The target was an archaeal protein containing an ACT domain, and the sequence used may represent only one domain of it. The site considered here comprised several β-strands and the largely hydrophobic surface of neighbouring helices.

Target sequence: MKEFDVYVQNKPGELAKICELLGANGVNIKAIASERANDKPMIRIVTDDEATAKSALAHSGIRYDLRDVISVRMPDRPGELGKVARKLARVMVNVDSIYILGKEGGATEIAFTVDNAMKAQEALK

Starting binder, a 93-residue miniprotein: SNYTVSISVSKKGEIVAQVFSSKGKQLAAFAAEKGQSEKEIRKELKKQFKKFGYDLKKASKVIKKFAKARANRDIASIFDAAEDVYDLFAANQ

Co-folded model of the target and the binder:
């Protein structure tokens, strides 16, 4: 699973433009965030169709980077997400983003990006 | 689910929580800088929940929990409280 780090202009409507482009190409957004870091605005997106998303962004001349995303399913009960965060902190893994993707069948699915994916996956076994 | 809740921590230590619809419409956005009090954070959350028509009485526990976790800079508690925000938005469909 990949996160698209989409580089956008610092002006209104950029988020809507990206979402409309993906929607027009039949790509669903599973998770999204806007980044307010320094002078470079960014939209982070997890999709259900990475190949089509790549093609749509490229054909529109939109720059992006890809990151690996860790997906975890956990019991749908209070405190489970916080336990994941504490496990990652204990092994000195920094979490850049967490996405709550949905809740179905008594489980919560989350996705997150970290500075060390192998270390994070080992810690969450 | 019709909603995405994202939580990120900036390099400055700013915590950003956002709620989006499945079509990418931003429904709520909340960022706190270093030094904001629990009271200031609660006031901003109430404003966001009122803007979207939520009953503030029903949302009050979620607002208090999130504001306290944010004020204490307890990342794990922030993530737990953000899950409560997800549940509140999902139930309001």
């Amino acid at each position: 699973m990949k996160e698209f780090d989409v580089y956008v202009q610092n002006k209104p409507g950029e988020l809507a433009k990206i979402c409309e482009l993906l929607g027009a190409n039949g790509v669903n957004i599973k998770a999204i965030a806007s980044e307010r870091a320094n002078d470079k605005p960014m939209i982070r997106i997890v999709t259900d169709d990475e190949a089509t998303a790549k093609s749509a962004l490229a054909h529109s001349g939109i720059r992006y980077d890809l990151r690996d995303v860790i997906s975890v399913r956990m019991p749908d009960r209070p405190g489970e997400l916080g336990k994941v965060a504490r496990k990652l902190a204990r092994v000195m893994v920094n979490v850049d983003s967490i996405y709550i993707l949905g809740k179905e069948g008594g489980a919560t699915e989350i996705a997150f990006t970290v500075d060390n994916a192998m270390k994070a996956q080992e810690a969450l076994k | 689910s019709n909603y995405t809740v994202s939580i990120s921590v900036s390099k400055k230590g700013e915590i950003v929580a956002q709620v989006f619809s499945s079509k990418g419409k931003q429904l709520a956005a909340f960022a706190a800088e270093k030094g904001q009090s629990e009271k200031e954070i609660r006031k901003e959350l109430k404003k966001q929940f009122k803007k979207f028509g939520y009953d503030l009485k029903k949302a009050s526990k979620v607002i208090k929990k999130f504001a306290k976790a944010r004020a204490n800079r307890d990342i794990a508690s922030i993530f737990d409280a953000a899950e409560d925000v997800y549940d509140l938005f999902a139930a309001n469909q």

Nothing was measured experimentally; all structures and effects on binding were computed. A script chose the mutations, and each variant was compared with its parent sequence, the best design up to that point. The starting binder could not be placed reliably on the target, so its contacts were unknown.

## Variant 1: S6L/Q18M/G24V

Hydrophobic residues replaced the binder's Ser6 in strand 1, Gln18 in strand 2 and Gly24 in a loop. Per the model, these mutations probably lowered affinity. No dependable binding mode emerged to explain why.

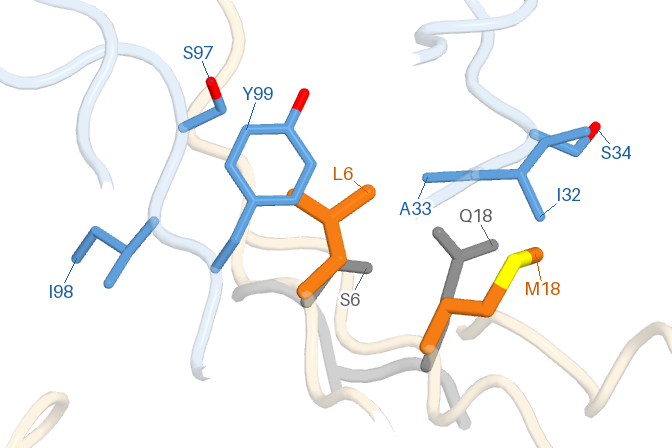
S6L and Q18M near target Ile32, Ser34 and Tyr99, with old side chains in gray, new ones in orange and target residues in blue. The close-ups each come from a single predicted structure, whose polar contacts are dashed; the text follows the consensus of the predictions, so the two can differ.

## Variant 2: F20G/E83N/Y86L

This variant removed the side chain of Phe20 in strand 2, along with the charge of Glu83 and the ring of Tyr86 in helix 3. Upon mutation, the complex was predicted to form less readily. Its geometry remained uncertain, so no particular contact could be blamed.

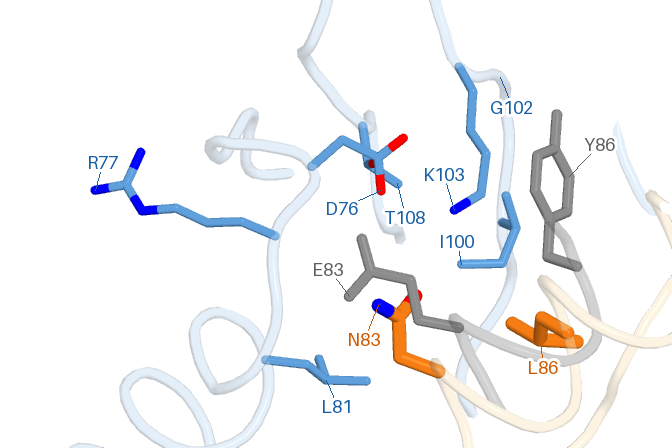
E83N and Y86L with target Leu81, Ile100 and Lys103.

## Variant 3: V5A/Q18N/A31I

The binder's Val5 and Gln18 were shortened, and Ala31 in strand 3 was enlarged. Incorporating these mutations was expected to reduce affinity. Without a credible complex, the cause stayed open.

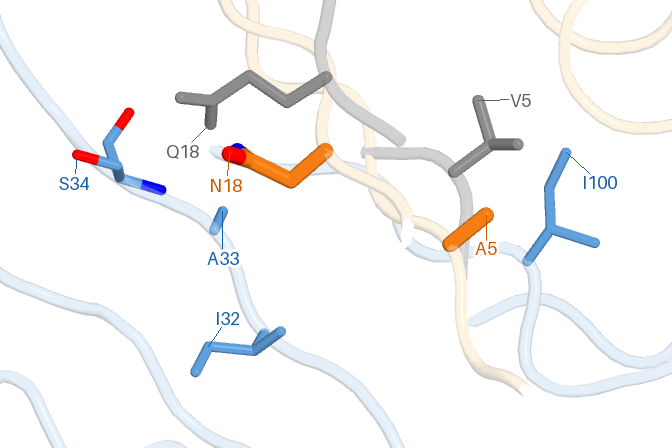
Q18N and V5A with target Ile32, Ala33, Ser34 and Ile100.

## Variant 4: Q26M/F79L

Methionine replaced Gln26 in a binder loop, and leucine replaced Phe79 in helix 3. The pair appeared to be a non-event for predicted binding, and the parent sequence was kept. As neither design had a settled placement, this said little about either position.

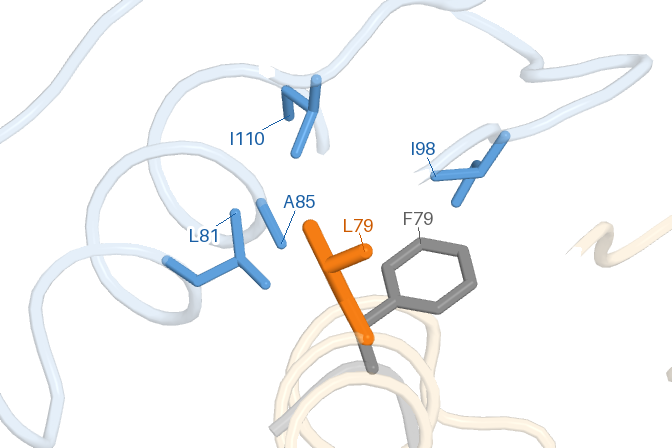
F79L with target Leu81, Ala85, Ile98 and Ile110.

## Variant 5: A31L/A82E

Two binder alanines were enlarged, Ala31 to leucine and Ala82, in helix 3, to a charged glutamate. According to the model, affinity probably fell. There were no trustworthy contacts to interpret.

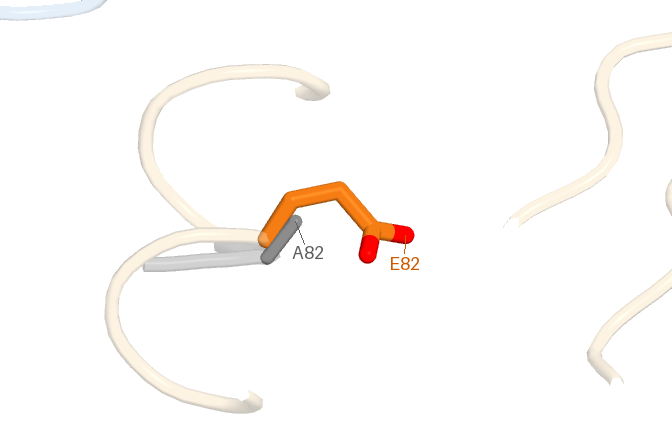
A82E, with no target residue near enough to be drawn.

## Variant 6: S22Q/D80T

The binder's loop residue Ser22 was lengthened, while Asp80 in helix 3 became threonine. With these mutations, the modelled complex formed less readily. Its arrangement was unresolved, leaving the loss unexplained.

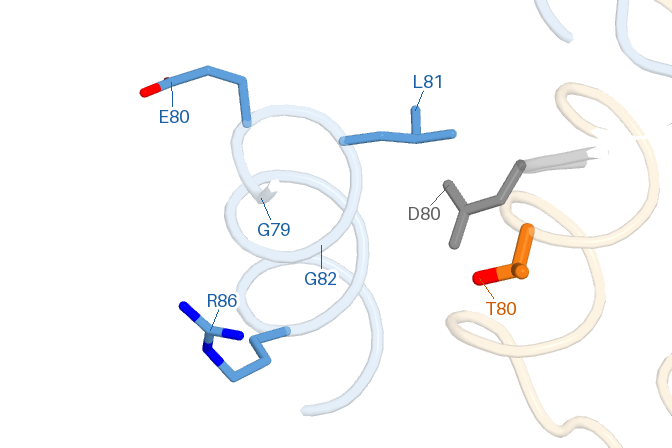
D80T with target Glu80, Leu81 and Arg86.

## Variant 7: F20L/E83K

Here the binder's Phe20 became aliphatic and the charge of Glu83 was reversed. Introducing both was predicted to weaken binding. Again, no defined interface was available to suggest a reason.

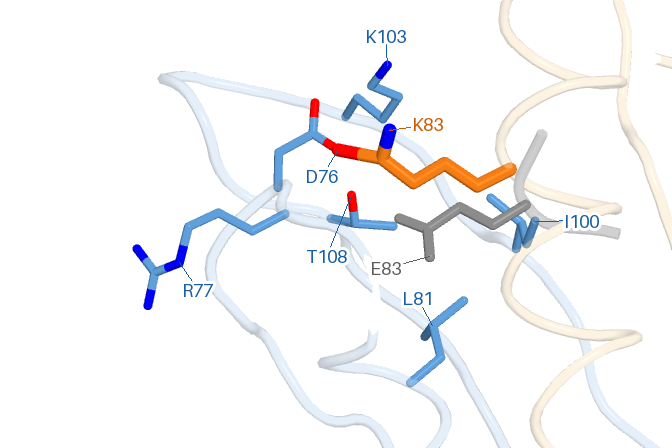
E83K with target Asp76, Arg77, Leu81 and Lys103.

## Variant 8: V5E/A82V

Glutamate replaced Val5 in strand 1, and valine replaced Ala82 in helix 3. On the computed evidence, this was a loss for binding. Valine suits helices less well than alanine, but the uncertain docking allowed no firm explanation.

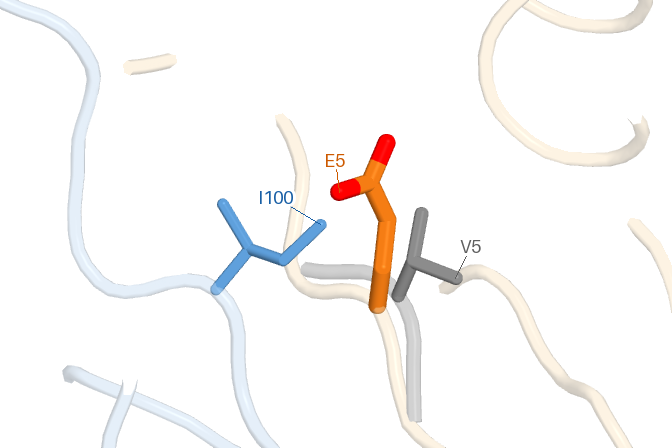
V5E beside target Ile100.

## Variant 9: V5A/A81L/E83D

The binder's Val5 and Glu83, neither with known contacts, were shortened, and Ala81 in helix 3 was enlarged. Per the model, the combination probably boosted affinity greatly, and it became the parent sequence.

The binder now adopted a defined position. Strand 1 paired with a target strand, with backbone hydrogen bonds from Ala5, Ile7 and Val9 to target Ile100, Ile98 and Asp96, respectively. Asp83 rested against target Leu81 and formed a salt bridge with Lys103, whereas the binder's own Leu81 made no persistent target contact. The shorter side chains may have let strand and helix settle together, although no mutation was isolated and V5A had not sufficed in variant 3.

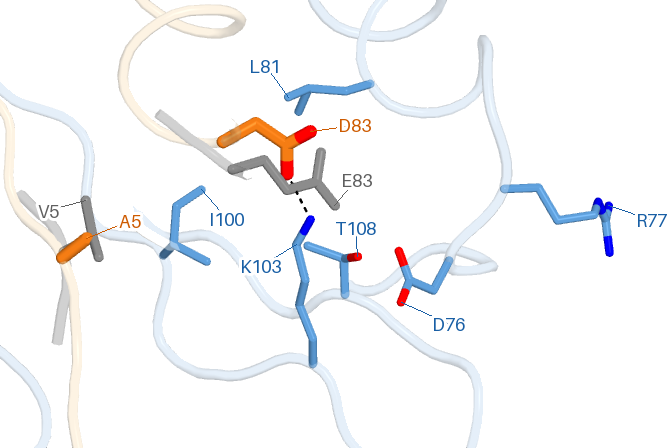
E83D and V5A with target Leu81, Ile100 and Lys103.

## Variant 10: T4S/I7V

Two strand 1 residues each lost a methyl group. Thr4 had touched target Ala31 and hydrogen-bonded to the Ile100 backbone, while Ile7 had met target Ile98 through both backbone and side chain. Upon T4S/I7V, the complex was predicted to form far less readily.

Ser4 still touched Ala31 but bonded to the target's Ile32 backbone instead, and Val7 only grazed the target. Binder Ser1 and Ile75 also lost contacts. The strand pairing seemed to have loosened, though not necessarily because of the valine itself.

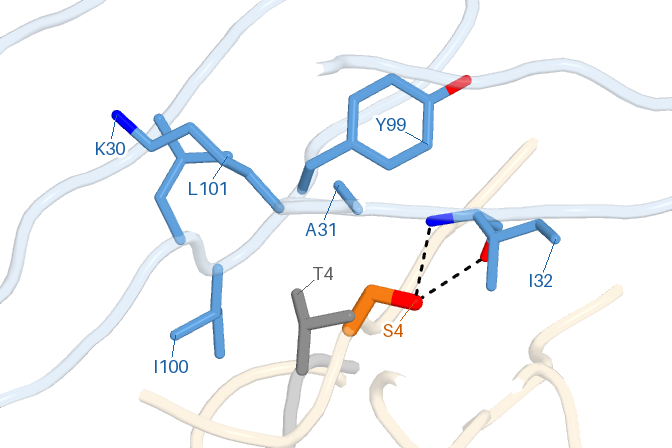
T4S with target Ala31, Ile32 and Ile100.

## Variant 11: V9M/I75W

Both mutations added bulk. Val9 had paired with the backbone of target Asp96, and Ile75 in helix 3 had lain against target Ala85, Leu88, Val93 and Val95. Incorporating the larger residues was expected to reduce affinity.

Met9 preserved the backbone bond, but Trp75 contacted only target Val95 and Asp96, suggesting that the indole was too large for the hydrophobic patch. Binder Asp83 also approached the like-charged target Asp76, as it had in variant 10.

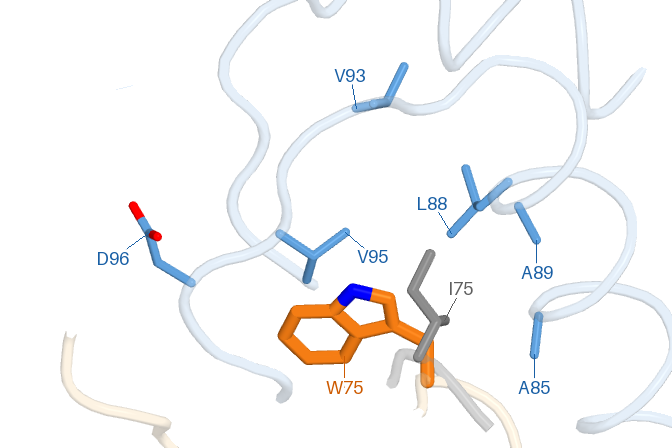
I75W with target Ala85, Leu88, Val95 and Asp96.

## Variant 12: I75P/D83S

Proline replaced Ile75 on that same patch, and serine replaced Asp83, which had contacted target Leu81 and formed a salt bridge with Lys103. Taken together, the mutations were a predicted gain for binding and were carried forward.

Pro75 nestled against target Ala85, Leu88, Ala89 and Val95, and Ser83 hydrogen-bonded to Lys103. Binder Phe79 gained contacts with target Ala85 and Ile110. Compact residues may have seated the helix more closely, and a neutral serine could engage Lys103 without repelling target Asp76.

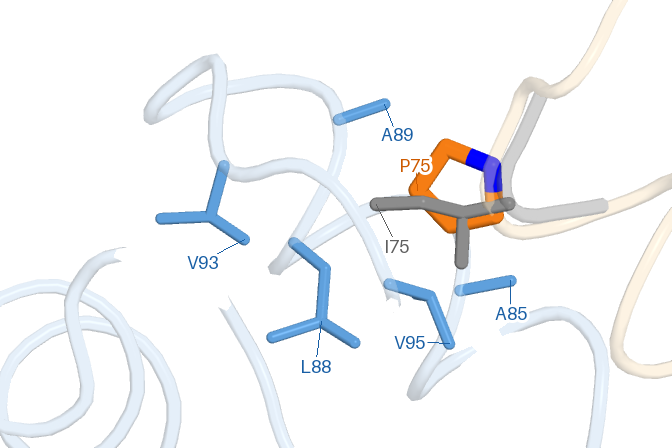
I75P with target Ala85, Leu88, Ala89 and Val95.

## Variant 13: F20M/D87Y

Phe20, which had covered target Leu15 and Ile32, became methionine, and Asp87 in helix 3, a salt-bridge partner of target Lys103, became tyrosine. The model indicated that affinity probably dropped sharply.

Met20 retained both contacts. Tyr87 lay against Lys103 and hydrogen-bonded to it and to target Asp76, but the salt bridge and the bond from binder Ser83 were gone. The new contacts may have been poor compensation for that polar network, although a cost from F20M could not be excluded.

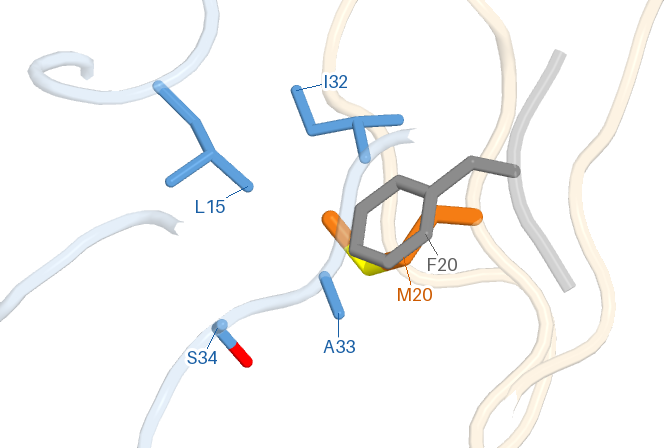
F20M with target Leu15, Ile32, Ala33 and Ser34.

## Variant 14: S8W/S21I/Y86F

In the parent sequence, Ser8 hydrogen-bonded to target Arg44, and Ser21 only brushed Ile32. Tyr86 lay across target Ile100, Gly102 and Lys103 and bonded to the Lys103 backbone. Upon mutation of all three, the computed complex formed much less readily.

The binder could no longer be placed reliably. Loss of the tyrosine hydroxyl and crowding by tryptophan in the pairing strand were both plausible causes, but could not be separated.

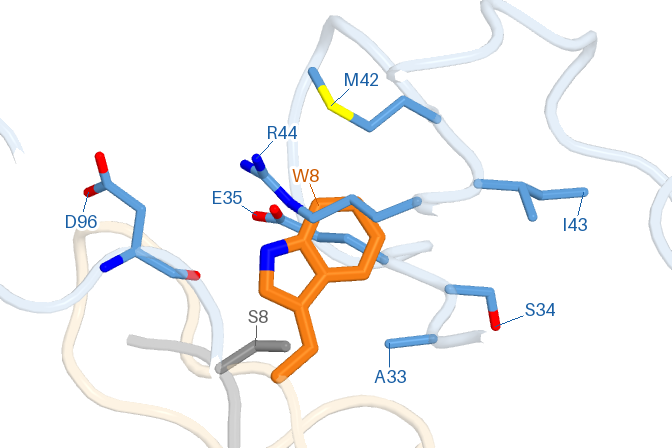
S8W with target Ala33, Glu35, Arg44 and Asp96.

## Variant 15: A5W/P75W

Tryptophan replaced both Ala5, the backbone partner of target Ile100, and Pro75, which had occupied the patch around target Leu88. Incorporating the pair was predicted to reduce affinity severely. No well-defined complex remained, plausibly because one or both positions lacked room for an indole.

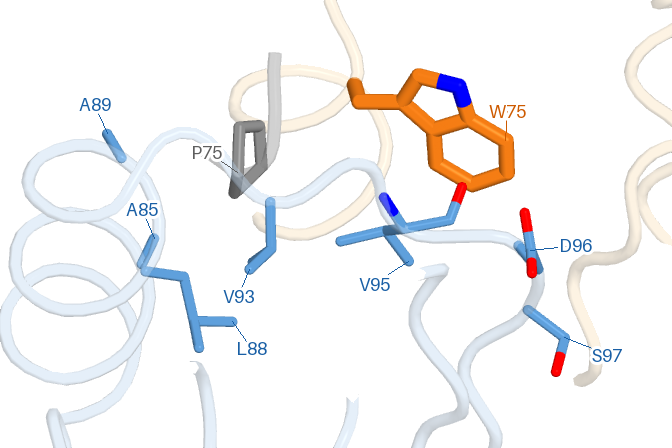
P75W, superimposed on the pose of the parent sequence, with target Ala85, Leu88, Ala89 and Val95.

## Variant 16: I7V/S8T

These conservative mutations altered Ile7, which had paired with and leaned on target Ile98, and Ser8, which had bonded to target Arg44. As modelled, they amounted to a gain for binding, and the variant became the parent sequence.

Val7 kept both interactions with Ile98, and binder Ala5 gained packing against target Ile100. Thr8 lost the Arg44 bond and made only glancing contact, so its contribution may instead have been threonine's preference for β-strands. The contrast with variant 10 suggested that the effect of I7V depended on the surrounding sequence, or that T4S had caused the earlier loss.

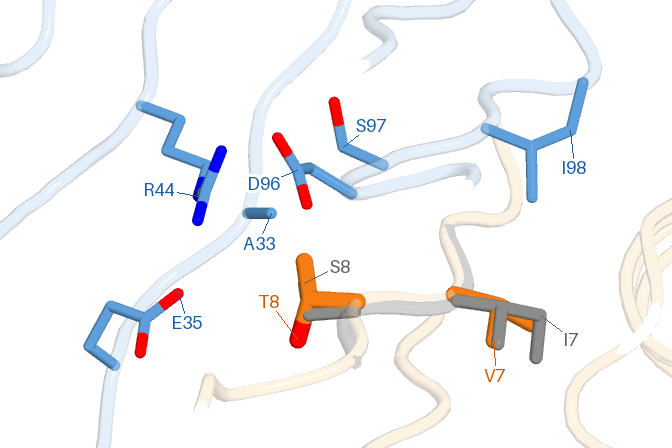
S8T and I7V with target Arg44, Asp96, Ser97 and Ile98.

## Variant 17: T4F/S6Y

Aromatic residues replaced Thr4, which had touched target Ala31 and Leu101, and Ser6, which had touched target Tyr99 and bonded to the Ile32 backbone. Per the model, this probably lowered affinity.

Phe4 added a contact with target Lys30, and Tyr6 hydrogen-bonded to target Glu35 and Arg44. However, the Ile32 bond disappeared, binder Gln18 lost its bonds to target Ser34, and Phe20 left target Leu15. The rings may have gained their contacts by holding strand 2 away from the target.

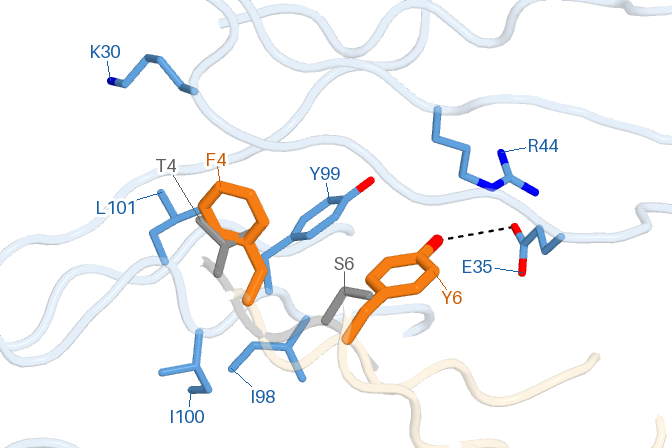
S6Y and T4F with target Lys30, Glu35, Arg44 and Tyr99.

## Variant 18: V7R/A82Y

Val7 and Ala82 had both rested on target Ile98, with Ala82 also touching Ile100. Their replacement by arginine and tyrosine was, by prediction, a large loss for binding. No reliable placement survived, perhaps because a charge and a large ring fitted poorly where strand and helix converged on hydrophobic residues.

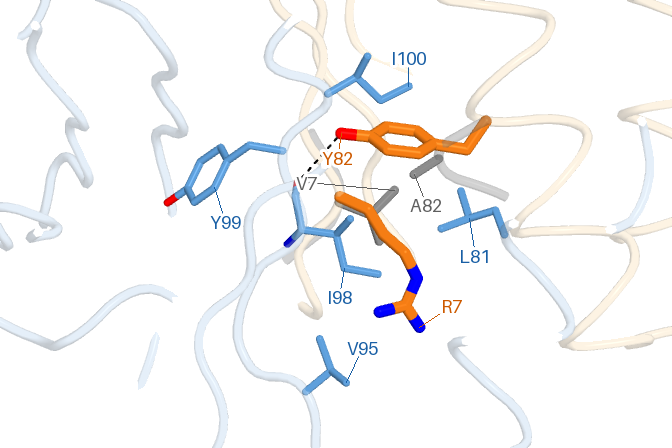
A82Y and V7R with target Val95, Ile98 and Ile100.

## Variant 19: V7W/Y86L

Val7, the partner of target Ile98, became tryptophan, while Tyr86, which had spanned target Ile100, Gly102 and Lys103, became leucine. With both mutations, the complex was expected to form far less readily. The binding mode became uncertain. Tryptophan may have obstructed the strand pairing, and leucine could not supply the tyrosine's side-chain hydrogen bond.

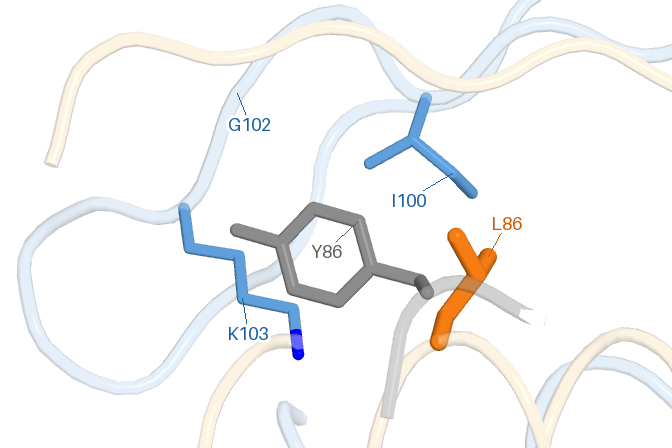
Y86L with target Ile100, Gly102 and Lys103.

## The resulting design and the target's preferences

The best design was variant 16, which carried V5A/I7V/S8T/I75P/A81L/E83S relative to the start. It was predicted to bind far better than the starting binder, through a confidently modelled interface.

Final sequence: SNYTASVTVSKKGEIVAQVFSSKGKQLAAFAAEKGQSEKEIRKELKKQFKKFGYDLKKASKVIKKFAKARANRDPASIFDLASDVYDLFAANQ

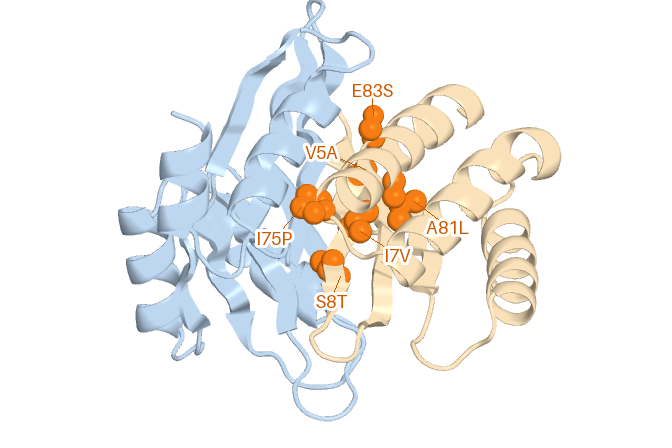
The final complex, with the target in pale blue, the binder in pale orange and side chains that differ from the start as orange spheres.

The predictions favored a binder that paired a strand with the target and laid a helix alongside it. Binder positions 5, 7 and 9 supplied backbone bonds to target Ile100, Ile98 and Asp96, with alanine at 5 and valines at 7 and 9. Small polar residues suited positions 4, 6 and 8. In strand 2, Gln18 offered hydrogen bonds to target Ser34, and Phe20 covered target Leu15, Ile32 and Ala33.

On the helix, the favored arrangement placed compact Pro75 and Ala82 around the larger Ile78 and Phe79, against the hydrophobic surface containing target Leu88, Val95 and Ile98. Target Lys103 was met by a neutral hydroxyl at binder position 83, a tyrosine at 86 and a carboxylate at 87.

The predictions disfavored variants with bulky residues at positions 4 to 8, 75 or 82, and those lacking the Tyr86 hydroxyl or the Asp87 charge, even when new contacts appeared. Because the mutations were always made in combination, these preferences for individual positions remained inferences.